# Antibody mutations at the surface of C.SmaI

The starting design is an antibody Fv directed at the control protein C.SmaI from Enterobacterales.

Target sequence: MPDADICFMDIKEILAENVRSYRNINNLSQEQLAEISGLHRTYIGSVERKERNVTLSTLIILAKALNTSVPKLLTRQGLKNEQG

Starting design: VH: EVQLQQSGPELVQPGASVKISCKTSGYTFTDYAIHWVKQSHGKSLEWIGGISPYNGRISYKQSFKDKATLTVDKSSSTAYMELNSLTSEDSAVYYCATYYQKYWGQGTLVTVSA VL: DILLTQSPAILSVSPGERVSFSCRASQSVDDELHWFQQRINGSPRLLIEYVSTLQSGIPSRFSGSGSGTDFTLTINSVESEDIADYYCQQDYSNPQTFGSGTKLEIK

A model of the two together, with the target as the first chain:
């Protein structure tokens, strides 16, 4: 898969991967992220499974809970992806 | 390549403490949480706790909160677990794991003699 | 704590047979369910993460499926090198927990 010119569908994948990666770097379970963010745990799960379009306000909530920023959540970071 | 090298086996008396090291290499130490797991002879794996080298966030299984102390040393890319007040119940193999538990140390055998 | 119940405790099969390992969680763990192999005197080896994602270096004869509370690891054609204990593990909720394991024996 080329890394350049990522299409819109790739944004869901990037968000899912980054939420998982930032949870891991912060030593947070999926349940703990739900608690800290105030989002329902099934919602967190659906985001990580690439099944949900999120709102801008939800992105802000996630970024705060994960001690990161909205731009970083939407940018490929390479923290988990071995092919990168 | 990613490697986790644990300190060698320990034979100790009841009431003593041990500190197990887990030296990592081949990846960025602060990018992944480190977890510790106990395996008693003939039994399944038991999670002890985890630590983020990035921000120091620690979680413990409740039964280990007063038994184990997790620390990291960023300068040496090494994680440590100290077990205190050892009893025969603490005799087990102890593992460290990182990178979403893809990489595991070789294990450290702790034997608490009567 | 989330209990992971593995069944059966022992699987005894002939080489080339298809085998399935069952793991049932006491409550939903979403897709935070992972499978490990542990050979005698070895460290746990991650086979599959997030239910079905096969790890690099793991033979394609291994696969995983399931959701929520019921999960399955499958070896579609067992080989002698597969003699080991197999564990499921969840990290959805702390404390993380492992199943009691299933021992695979080759006849």
């Amino acid at each position: 898969m080329p890394d350049a010119d990522i299409c819109f569908m790739d944004i869901k994948e990037i968000l899912a991967e980054n939420v998982r990666s930032y949870r891991n770097i912060n030593n947070l379970s999926q349940e703990q992220l739900a608690e800290i963010s105030g989002l329902h745990r099934t919602y967190i799960g659906s985001v990580e499974r690439k099944e949900r379009n999120v709102t801008l306000s939800t992105l802000i909530i996630l970024a705060k809970a994960l001690n990161t920023s909205v731009p970083k959540l939407l940018t490929r970071q390479g923290l988990k992806n071995e092919q990168g | 390549e990613v490697q986790l090298q644990q300190s060698g086996p320990e034979l100790v008396q009841p009431g003593a403490s041990v500190k197990i090291s887990c030296k990592t290499s081949g990846y960025t130490f602060t990018d992944y949480a480190i977890h510790w797991v106990k395996q008693s002879h003939g039994k399944s794996l038991e999670w002890i706790g985890g630590i983020s080298p990035y921000n120091g966030r620690i979680s413990y299984k409740q039964s280990f909160k007063d038994k184990a102390t997790l620390t990291v040393d960023k300068s040496s890319s090494t994680a440590y677990m100290e077990l205190n007040s050892l009893t025969s119940e603490d005799s087990a193999v102890y593992y460290c794991a990182t990178y979403y538990q893809k990489y595991w140390g070789q294990g450290t055998l702790v034997t608490v003699s009567a | 704590d989330i209990l992971l119940t593995q069944s059966p405790a022992i699987l005894s099969v002939s080489p080339g047979e298809r085998v399935s390992f069952s793991c049932r969680a006491s409550q939903s763990v979403d897709d935070e369910l992972h499978w490990f192999q542990q050979r005698i005197n070895g460290s746990p080896r991650l086979l599959i993460e997030y239910v079905s994602t096969l790890q690099s270096g793991i033979p394609s004869r291994f696969s995983g499926s399931g959701s929520g509370t019921d999960f399955t690891l499958t070896i579609n054609s067992v080989e002698s090198e597969d003699i080991a204990d197999y564990y499921c593990q969840q990290d959805y909720s702390n404390p993380q927990t492992f199943g009691s394991g299933t021992k695979l024996e080759i006849k």

Numbering runs sequentially along each chain, without an antibody numbering scheme. All structures here are modeled, so every effect on binding is a prediction rather than a measurement.

The heavy chain's CDR-H1 and CDR-H2 loops meet the target from Asn24 to Leu28, where a helix ends in a loop, while CDR-H3 reaches toward target Ser21 and Lys80. The light chain sets acidic side chains against target Arg20, Arg23 and Arg49, and its CDR-L3 lies on target Gln30 and Glu31. Each new design is built from, and compared with, the best so far, called the incumbent.

## 1. Heavy-chain A33D and Y100K

Heavy-chain Ala33, in CDR-H1, hydrogen-bonds through its backbone to target Asn24 and rests against Asn27. Heavy-chain Tyr100, in CDR-H3, bonds to target Ser21 and lies against Asn24 and Lys80.

The design is strongly disfavored by the calculation and has no reliable binding geometry. Burying aspartate may be costly, as may bringing lysine near target Arg20 and Lys80.

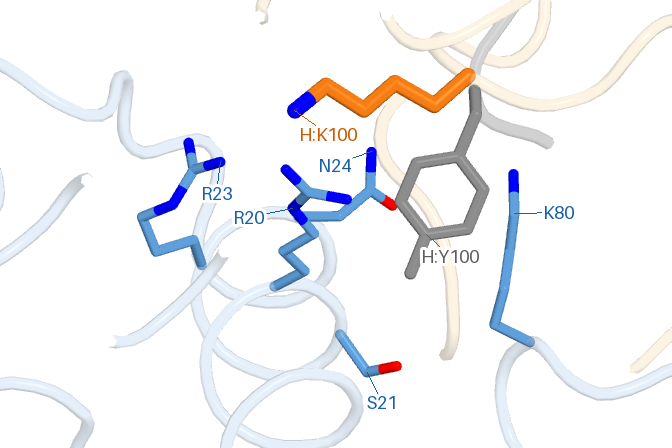
Heavy-chain Y100K is overlaid on the earlier pose near target Arg20, Ser21, Asn24 and Lys80, with the old side chain gray, the new one orange and target residues blue. Throughout, dashed lines are the polar contacts of just the one model drawn; the text goes by what most predictions agree on, which may be fewer bonds.

## 2. Heavy-chain G50V and Y100F, light-chain D91F

The backbone of heavy-chain Gly50, in CDR-H2, bonds to target Asn27, and Tyr100 bonds to target Ser21. Light-chain Asp91, in CDR-L3, grazes target Ser29 and Gln30.

The predicted effect is strongly negative, and the complex cannot be placed with confidence. Valine may crowd a close backbone contact, and phenylalanine lacks tyrosine's hydroxyl, but the mutations are not tested separately.

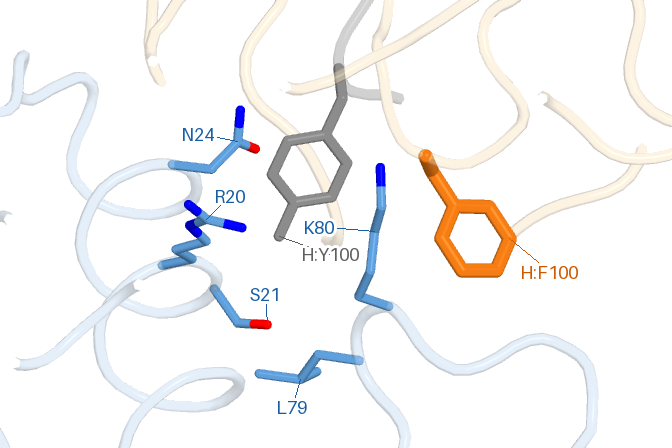
Heavy-chain Y100F is superimposed on the earlier pose beside target Ser21, Asn24 and Lys80.

## 3. Heavy-chain R57W and I58Q

In CDR-H2, heavy-chain Arg57 hydrogen-bonds to the target's Asn26 backbone and to Asn27, and leans on Leu28. Ile58 only brushes target Asn27.

This design underperforms badly in silico, leaving its docking uncertain. A rigid tryptophan may be unable to follow the target loop as a flexible arginine does.

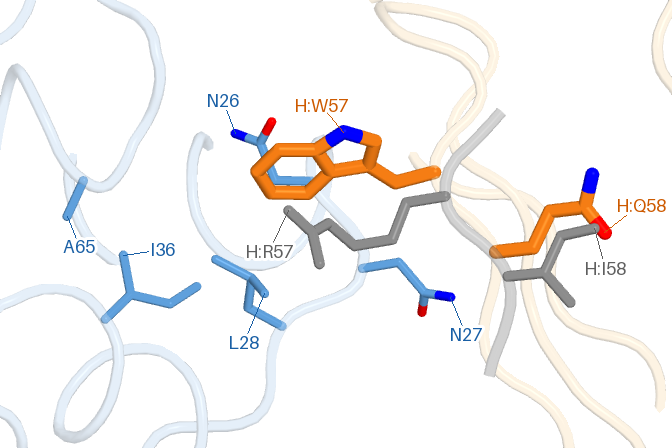
Heavy-chain R57W and I58Q appear with target Asn26, Asn27 and Leu28.

## 4. Heavy-chain S52Y, light-chain N94L

Heavy-chain Ser52, in CDR-H2, bonds to the backbone of target Ile25 and sits against Asn26. Light-chain Asn94, in CDR-L3, skims target Ser29, Glu31 and Gln32.

The calculation heavily disfavors the pair and offers no dependable complex. Tyrosine's hydroxyl lies much farther from the backbone than serine's, so it probably cannot supply the same short-range bond.

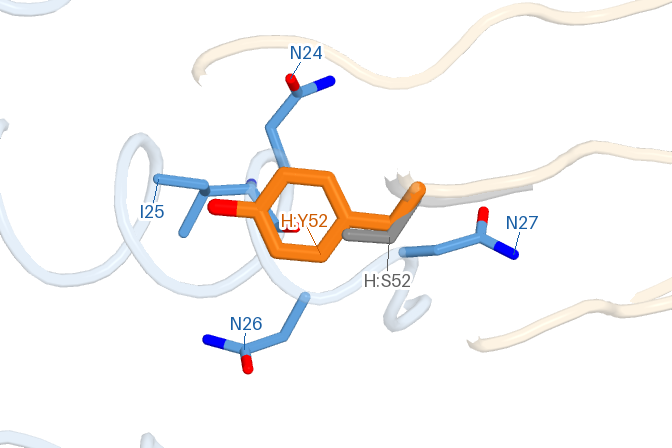
Heavy-chain S52Y is laid onto the earlier pose at target Asn24 through Asn27.

## 5. Heavy-chain A33Y, light-chain D91S and S93E

Heavy-chain Ala33 sits against target Asn24 and Asn27. Light-chain Asp91 makes only glancing contact, whereas Ser93 hydrogen-bonds to target Glu31.

The predicted effect is large and negative, with no trustworthy pose. Tyrosine could overfill the alanine's space, and the new glutamate could repel target Glu31.

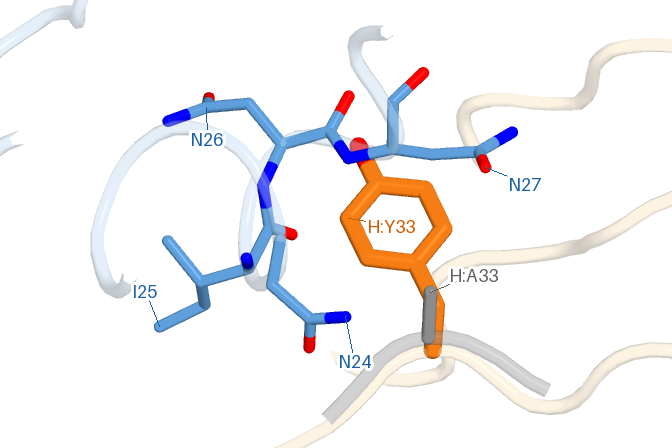
Heavy-chain A33Y is shown on the earlier pose next to target Asn24 and Asn27.

## 6. Heavy-chain Y54R, light-chain D30W

Heavy-chain Tyr54, in CDR-H2, rests on target Ile25. Light-chain Asp30, in CDR-L1, forms a salt bridge with target Arg49.

The design falls far below the incumbent in silico, and its orientation is unresolved. Removing a salt bridge while putting a charge beside isoleucine plausibly hurts both sites.

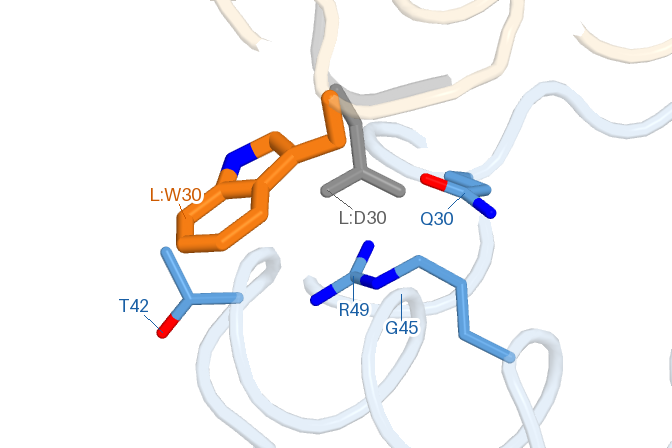
Light-chain D30W is drawn with target Gln30, Thr42 and Arg49.

## 7. Light-chain E32N and Y92R

Light-chain Glu32, in CDR-L1, pairs with target Arg23 and bonds to Gln30, but also lies near the like-charged Glu48. Tyr92, in CDR-L3, covers target Gln30 and Arg41 and shares a backbone hydrogen bond with Glu31.

The design is favored by the calculation and becomes the incumbent. Asn32 keeps the bond to target Gln30, giving up both the salt bridge and the repulsion. Arg92 keeps the Glu31 bond and adds bonds to Gln30, although it approaches the positive Arg41. Light-chain Asp30 also gains a bond to Gln30. Charge relief or richer hydrogen bonding could explain the gain.

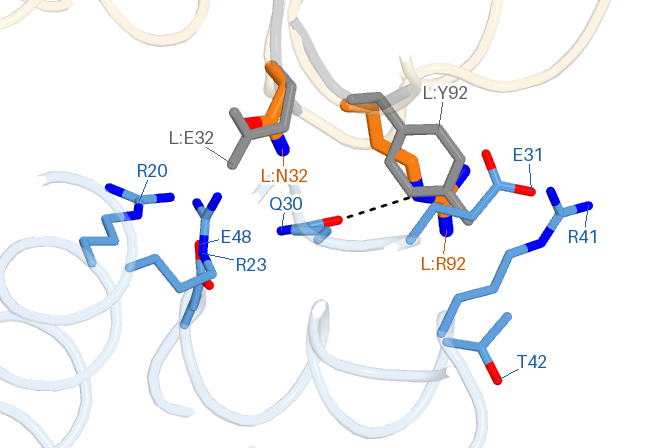
Light-chain E32N and Y92R are shown among target Arg23, Gln30, Glu31, Arg41 and Glu48.

## 8. Heavy-chain G50D and Y99R

Heavy-chain Gly50 bonds through its backbone to target Asn27. Tyr99, in CDR-H3, bonds to the backbone of target Asn81 and touches Gln83.

The predicted effect is sharply negative, and no convincing arrangement emerges. Aspartate, like valine earlier, may not fit where glycine sits, although Y99R could also be responsible.

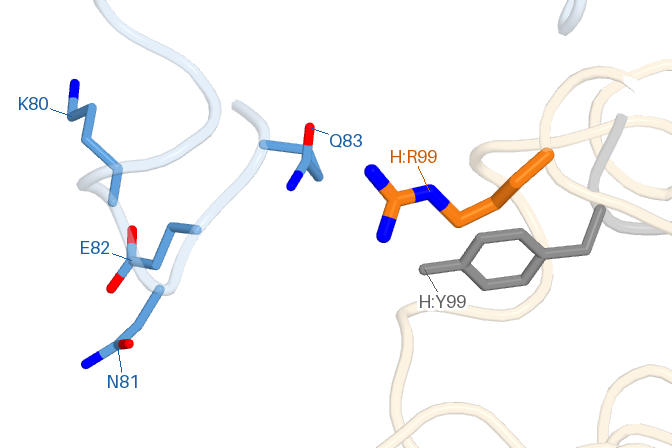
Heavy-chain Y99R is pictured beside target Lys80 through Gln83.

## 9. Heavy-chain Y100W and K102Y, light-chain Y50Q

Heavy-chain Tyr100 bonds to target Ser21, while Lys102 now just reaches Gln83. Light-chain Tyr50, in CDR-L2, lies against target Arg20.

This combination underperforms by a wide margin in silico. Trp100 contacts target Arg20, Ser21 and Asn24 but loses the hydrogen bond; Tyr102 bonds to Lys80, and Gln50 still meets Arg20. Target Arg20 trades light-chain Asp31 for Glu49 and Asp91 as salt-bridge partners. The bonds from heavy-chain Ala33 to target Asn24 and from light-chain Asp30 to target Gln30 disappear, suggesting that the larger ring unsettles its surroundings.

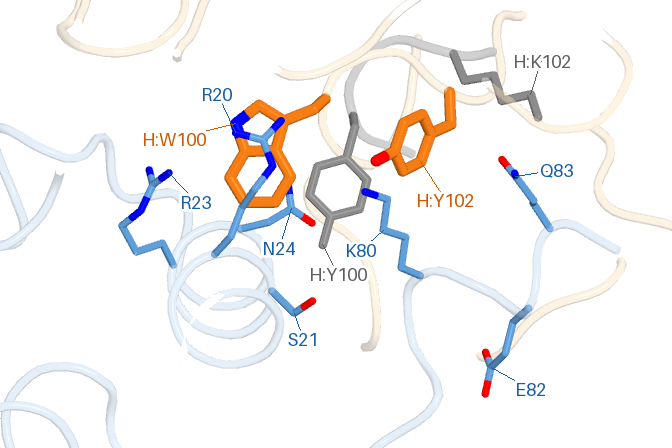
Heavy-chain Y100W and K102Y appear with target Arg20, Ser21, Asn24 and Lys80.

## 10. Heavy-chain Y32S and Y54N

Heavy-chain Tyr32, in CDR-H1, bonds to the backbone of target Leu79, and Tyr54 rests on target Ile25.

The predicted effect is positive, and both mutations pass into the new incumbent. Ser32 bonds to target Asn24, and Asn54 still touches Ile25. Heavy-chain Ala33 gains a backbone-to-backbone bond with Asn24, Tyr99 settles against target Asn81, and Tyr100 trades its earlier Ser21 bond for one to the Arg20 backbone. Smaller side chains may let the loops seat more closely on the helix end.

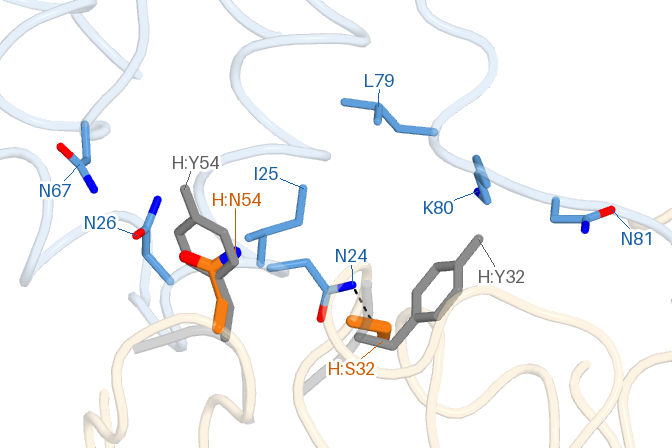
Heavy-chain Y32S and Y54N are drawn with target Asn24, Ile25 and Leu79.

## 11. Heavy-chain R57Y, light-chain N32H

Heavy-chain Arg57 lies along target Asn27 and Leu28, bonding to Asn27 through its backbone. Light-chain Asn32 bonds to target Gln30.

The design is strongly disfavored by the calculation, which finds no credible pose. An aromatic at position 57 again accompanies a large loss, but histidine might also fit poorly against Gln30.

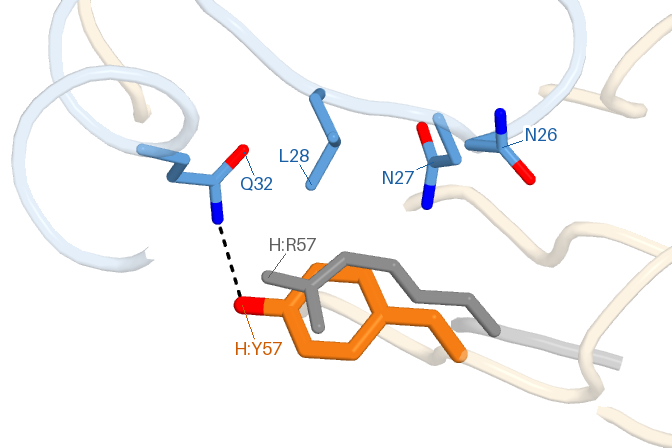
Heavy-chain R57Y is shown against target Asn26, Asn27 and Leu28.

## 12. Heavy-chain S52D, light-chain D31S

Heavy-chain Ser52 bonds to the backbone of target Ile25. Light-chain Asp31, in CDR-L1, forms a salt bridge with target Arg20 and touches Arg49.

In silico, the design underperforms severely and its placement is unreliable. Charged aspartate cannot donate a hydrogen bond as serine can, and serine cannot balance arginine's charge, so either mutation could be costly.

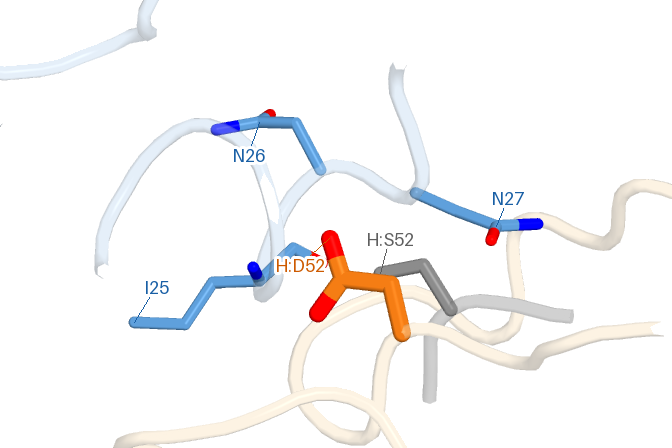
Heavy-chain S52D sits beside target Ile25, Asn26 and Asn27.

## 13. Heavy-chain A33I, light-chain S93Q

Heavy-chain Ala33 shares a backbone bond with target Asn24 and abuts Asn27. Light-chain Ser93 bonds to target Glu31.

The predicted effect is very negative, with no well-defined complex. Both side chains grow, and isoleucine in particular may hold the backbone away from Asn24.

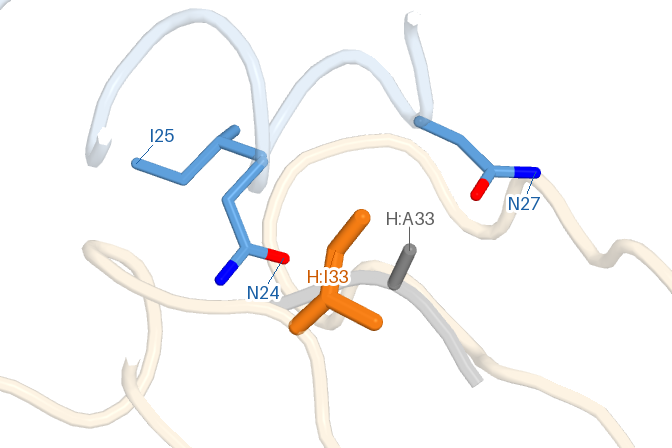
Heavy-chain A33I is pictured with target Asn24, Ile25 and Asn27.

## 14. Heavy-chain D31I, light-chain N32T

Heavy-chain Asp31, in CDR-H1, grazes target Asn24 and Ile25. Light-chain Asn32 bonds to target Gln30.

The calculation disfavors this pair by a large margin. Ile31 remains peripheral, and heavy-chain Tyr99 loses its packing against target Asn81. Thr32 touches Gln30 without bonding, perhaps because it is too short, though these modest changes hardly explain so large a drop.

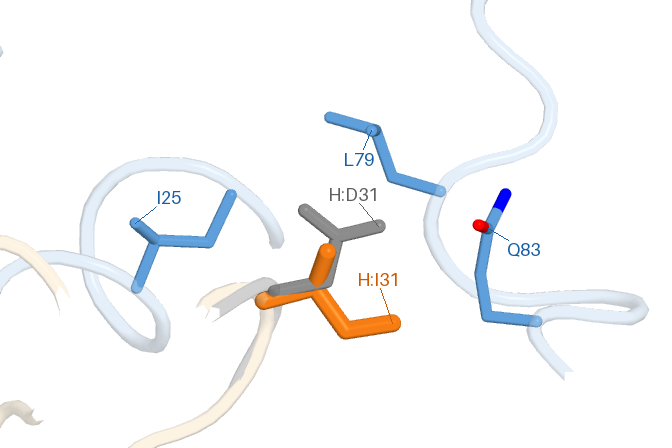
Heavy-chain D31I appears near target Ile25, Leu79 and Gln83.

## 15. Heavy-chain D31N, light-chain D31L

Heavy-chain Asp31 makes little contact, whereas light-chain Asp31 pairs with target Arg20 and touches Arg49.

The design underperforms in silico. Heavy-chain Asn31 meets target Leu79, and light-chain Leu31 keeps only the Arg49 contact. Light-chain Glu49 switches from target Lys80 to Arg20, and Asp30 from target Arg49 to Arg41. Light-chain Tyr50 gains a bond to target Glu48, while heavy-chain Tyr100 loses one to the target's Ser21 backbone. The rearranged network apparently fails to replace the original charge pairs.

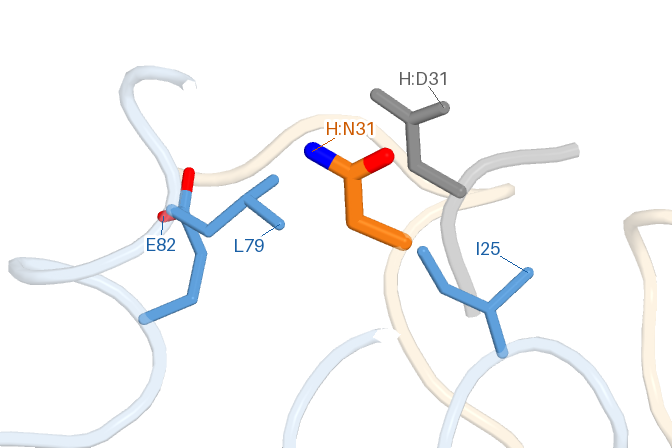
Heavy-chain D31N is drawn with target Ile25, Leu79 and Glu82.

## 16. Heavy-chain A33S and Y99G, light-chain R92Y

Heavy-chain Ala33 meets target Asn24 and Asn27, while Tyr99 now bonds to the Leu79 backbone and lies on Lys80 and Asn81. Light-chain Arg92 bonds to target Ser29, Gln30 and Glu31, close to the like-charged Arg41.

This design outperforms the incumbent in silico and replaces it. Ser33 keeps alanine's contacts and adds hydrogen bonds to Asn24, probably because it is polar yet small enough to fit. Gly99 gives up tyrosine's contacts, and heavy-chain Tyr100 loses its bond to the Ser21 backbone. The restored Tyr92 covers Gln30 and Glu31 and keeps the Glu31 backbone bond without repelling Arg41. Any of these mutations may contribute.

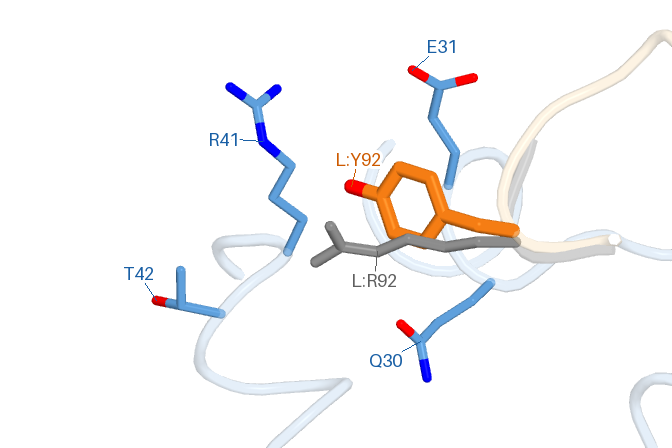
Light-chain R92Y is shown with target Gln30, Glu31 and Arg41.

## 17. Heavy-chain S59L and G99M

Heavy-chain Ser59, in CDR-H2, bonds to target Asn27, and Gly99 lightly touches target Asn24.

The predicted effect is negative, so the incumbent stands. Leu59 only brushes target Asn27 and Gln32. Met99 reaches target Lys80 and Asn81, but heavy-chain Ser33 loses a bond to Asn24. The added packing seems not to repay the lost hydrogen bonds.

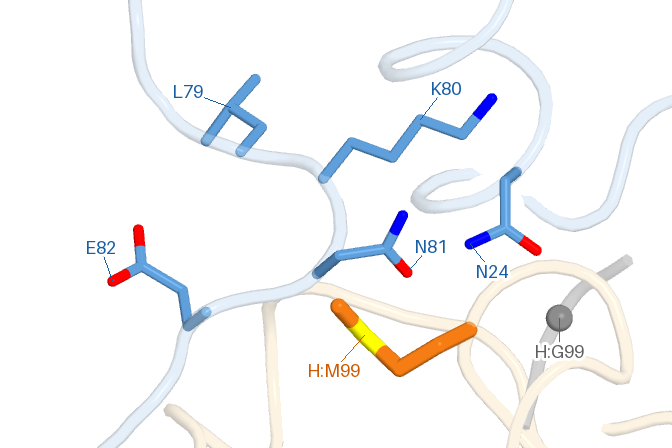
Heavy-chain G99M is shown near target Asn24, Lys80 and Asn81, with the old binder laid onto the new pose.

## What the predictions favor

Design 16 is the best overall, with a confidently modeled interface and a large predicted advantage over the start. It carries heavy-chain Y32S, A33S, Y54N and Y99G and light-chain E32N.

Final design: VH: EVQLQQSGPELVQPGASVKISCKTSGYTFTDSSIHWVKQSHGKSLEWIGGISPNNGRISYKQSFKDKATLTVDKSSSTAYMELNSLTSEDSAVYYCATGYQKYWGQGTLVTVSA VL: DILLTQSPAILSVSPGERVSFSCRASQSVDDNLHWFQQRINGSPRLLIEYVSTLQSGIPSRFSGSGSGTDFTLTINSVESEDIADYYCQQDYSNPQTFGSGTKLEIK

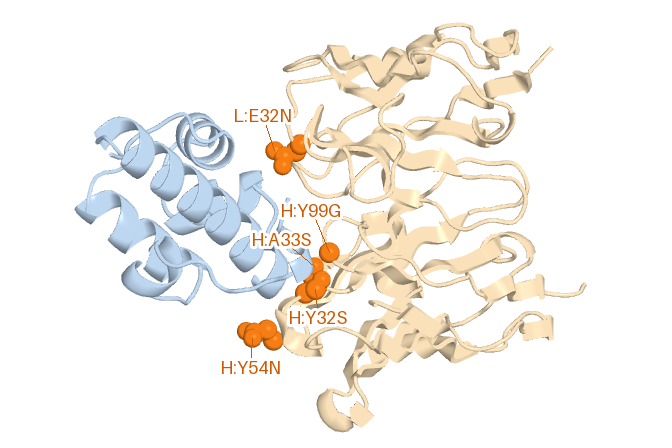
The final complex shows the target in pale blue, the binder in pale orange and side chains that differ from the start as orange spheres.

Because mutations always arrive in groups, preferences at single positions are inferences. The predictions favor small, uncharged residues around target Asn24 to Asn27: heavy-chain Ser32, Ser33, Gly50, Ser52 and Ser59, supported by Asn54, Asn55 and the flexible Arg57. Heavy-chain Tyr100 provides packing and a hydrogen bond along the preceding helix, whereas a side chain at position 99 appears dispensable.

On the light chain, the predictions favor Asp30 and Asp31 opposite target Arg49 and Arg20, neutral Asn32 at target Gln30, and Tyr92 and Ser93 at target Glu31. They argue against bulk or charge at heavy-chain positions 33, 50 and 52, aromatics at 57, and replacing Tyr100. They also discourage trading the light-chain salt bridges to Arg20 and Arg49, or the hydrogen bonds to Asn27 and Gln30, for hydrophobic contact.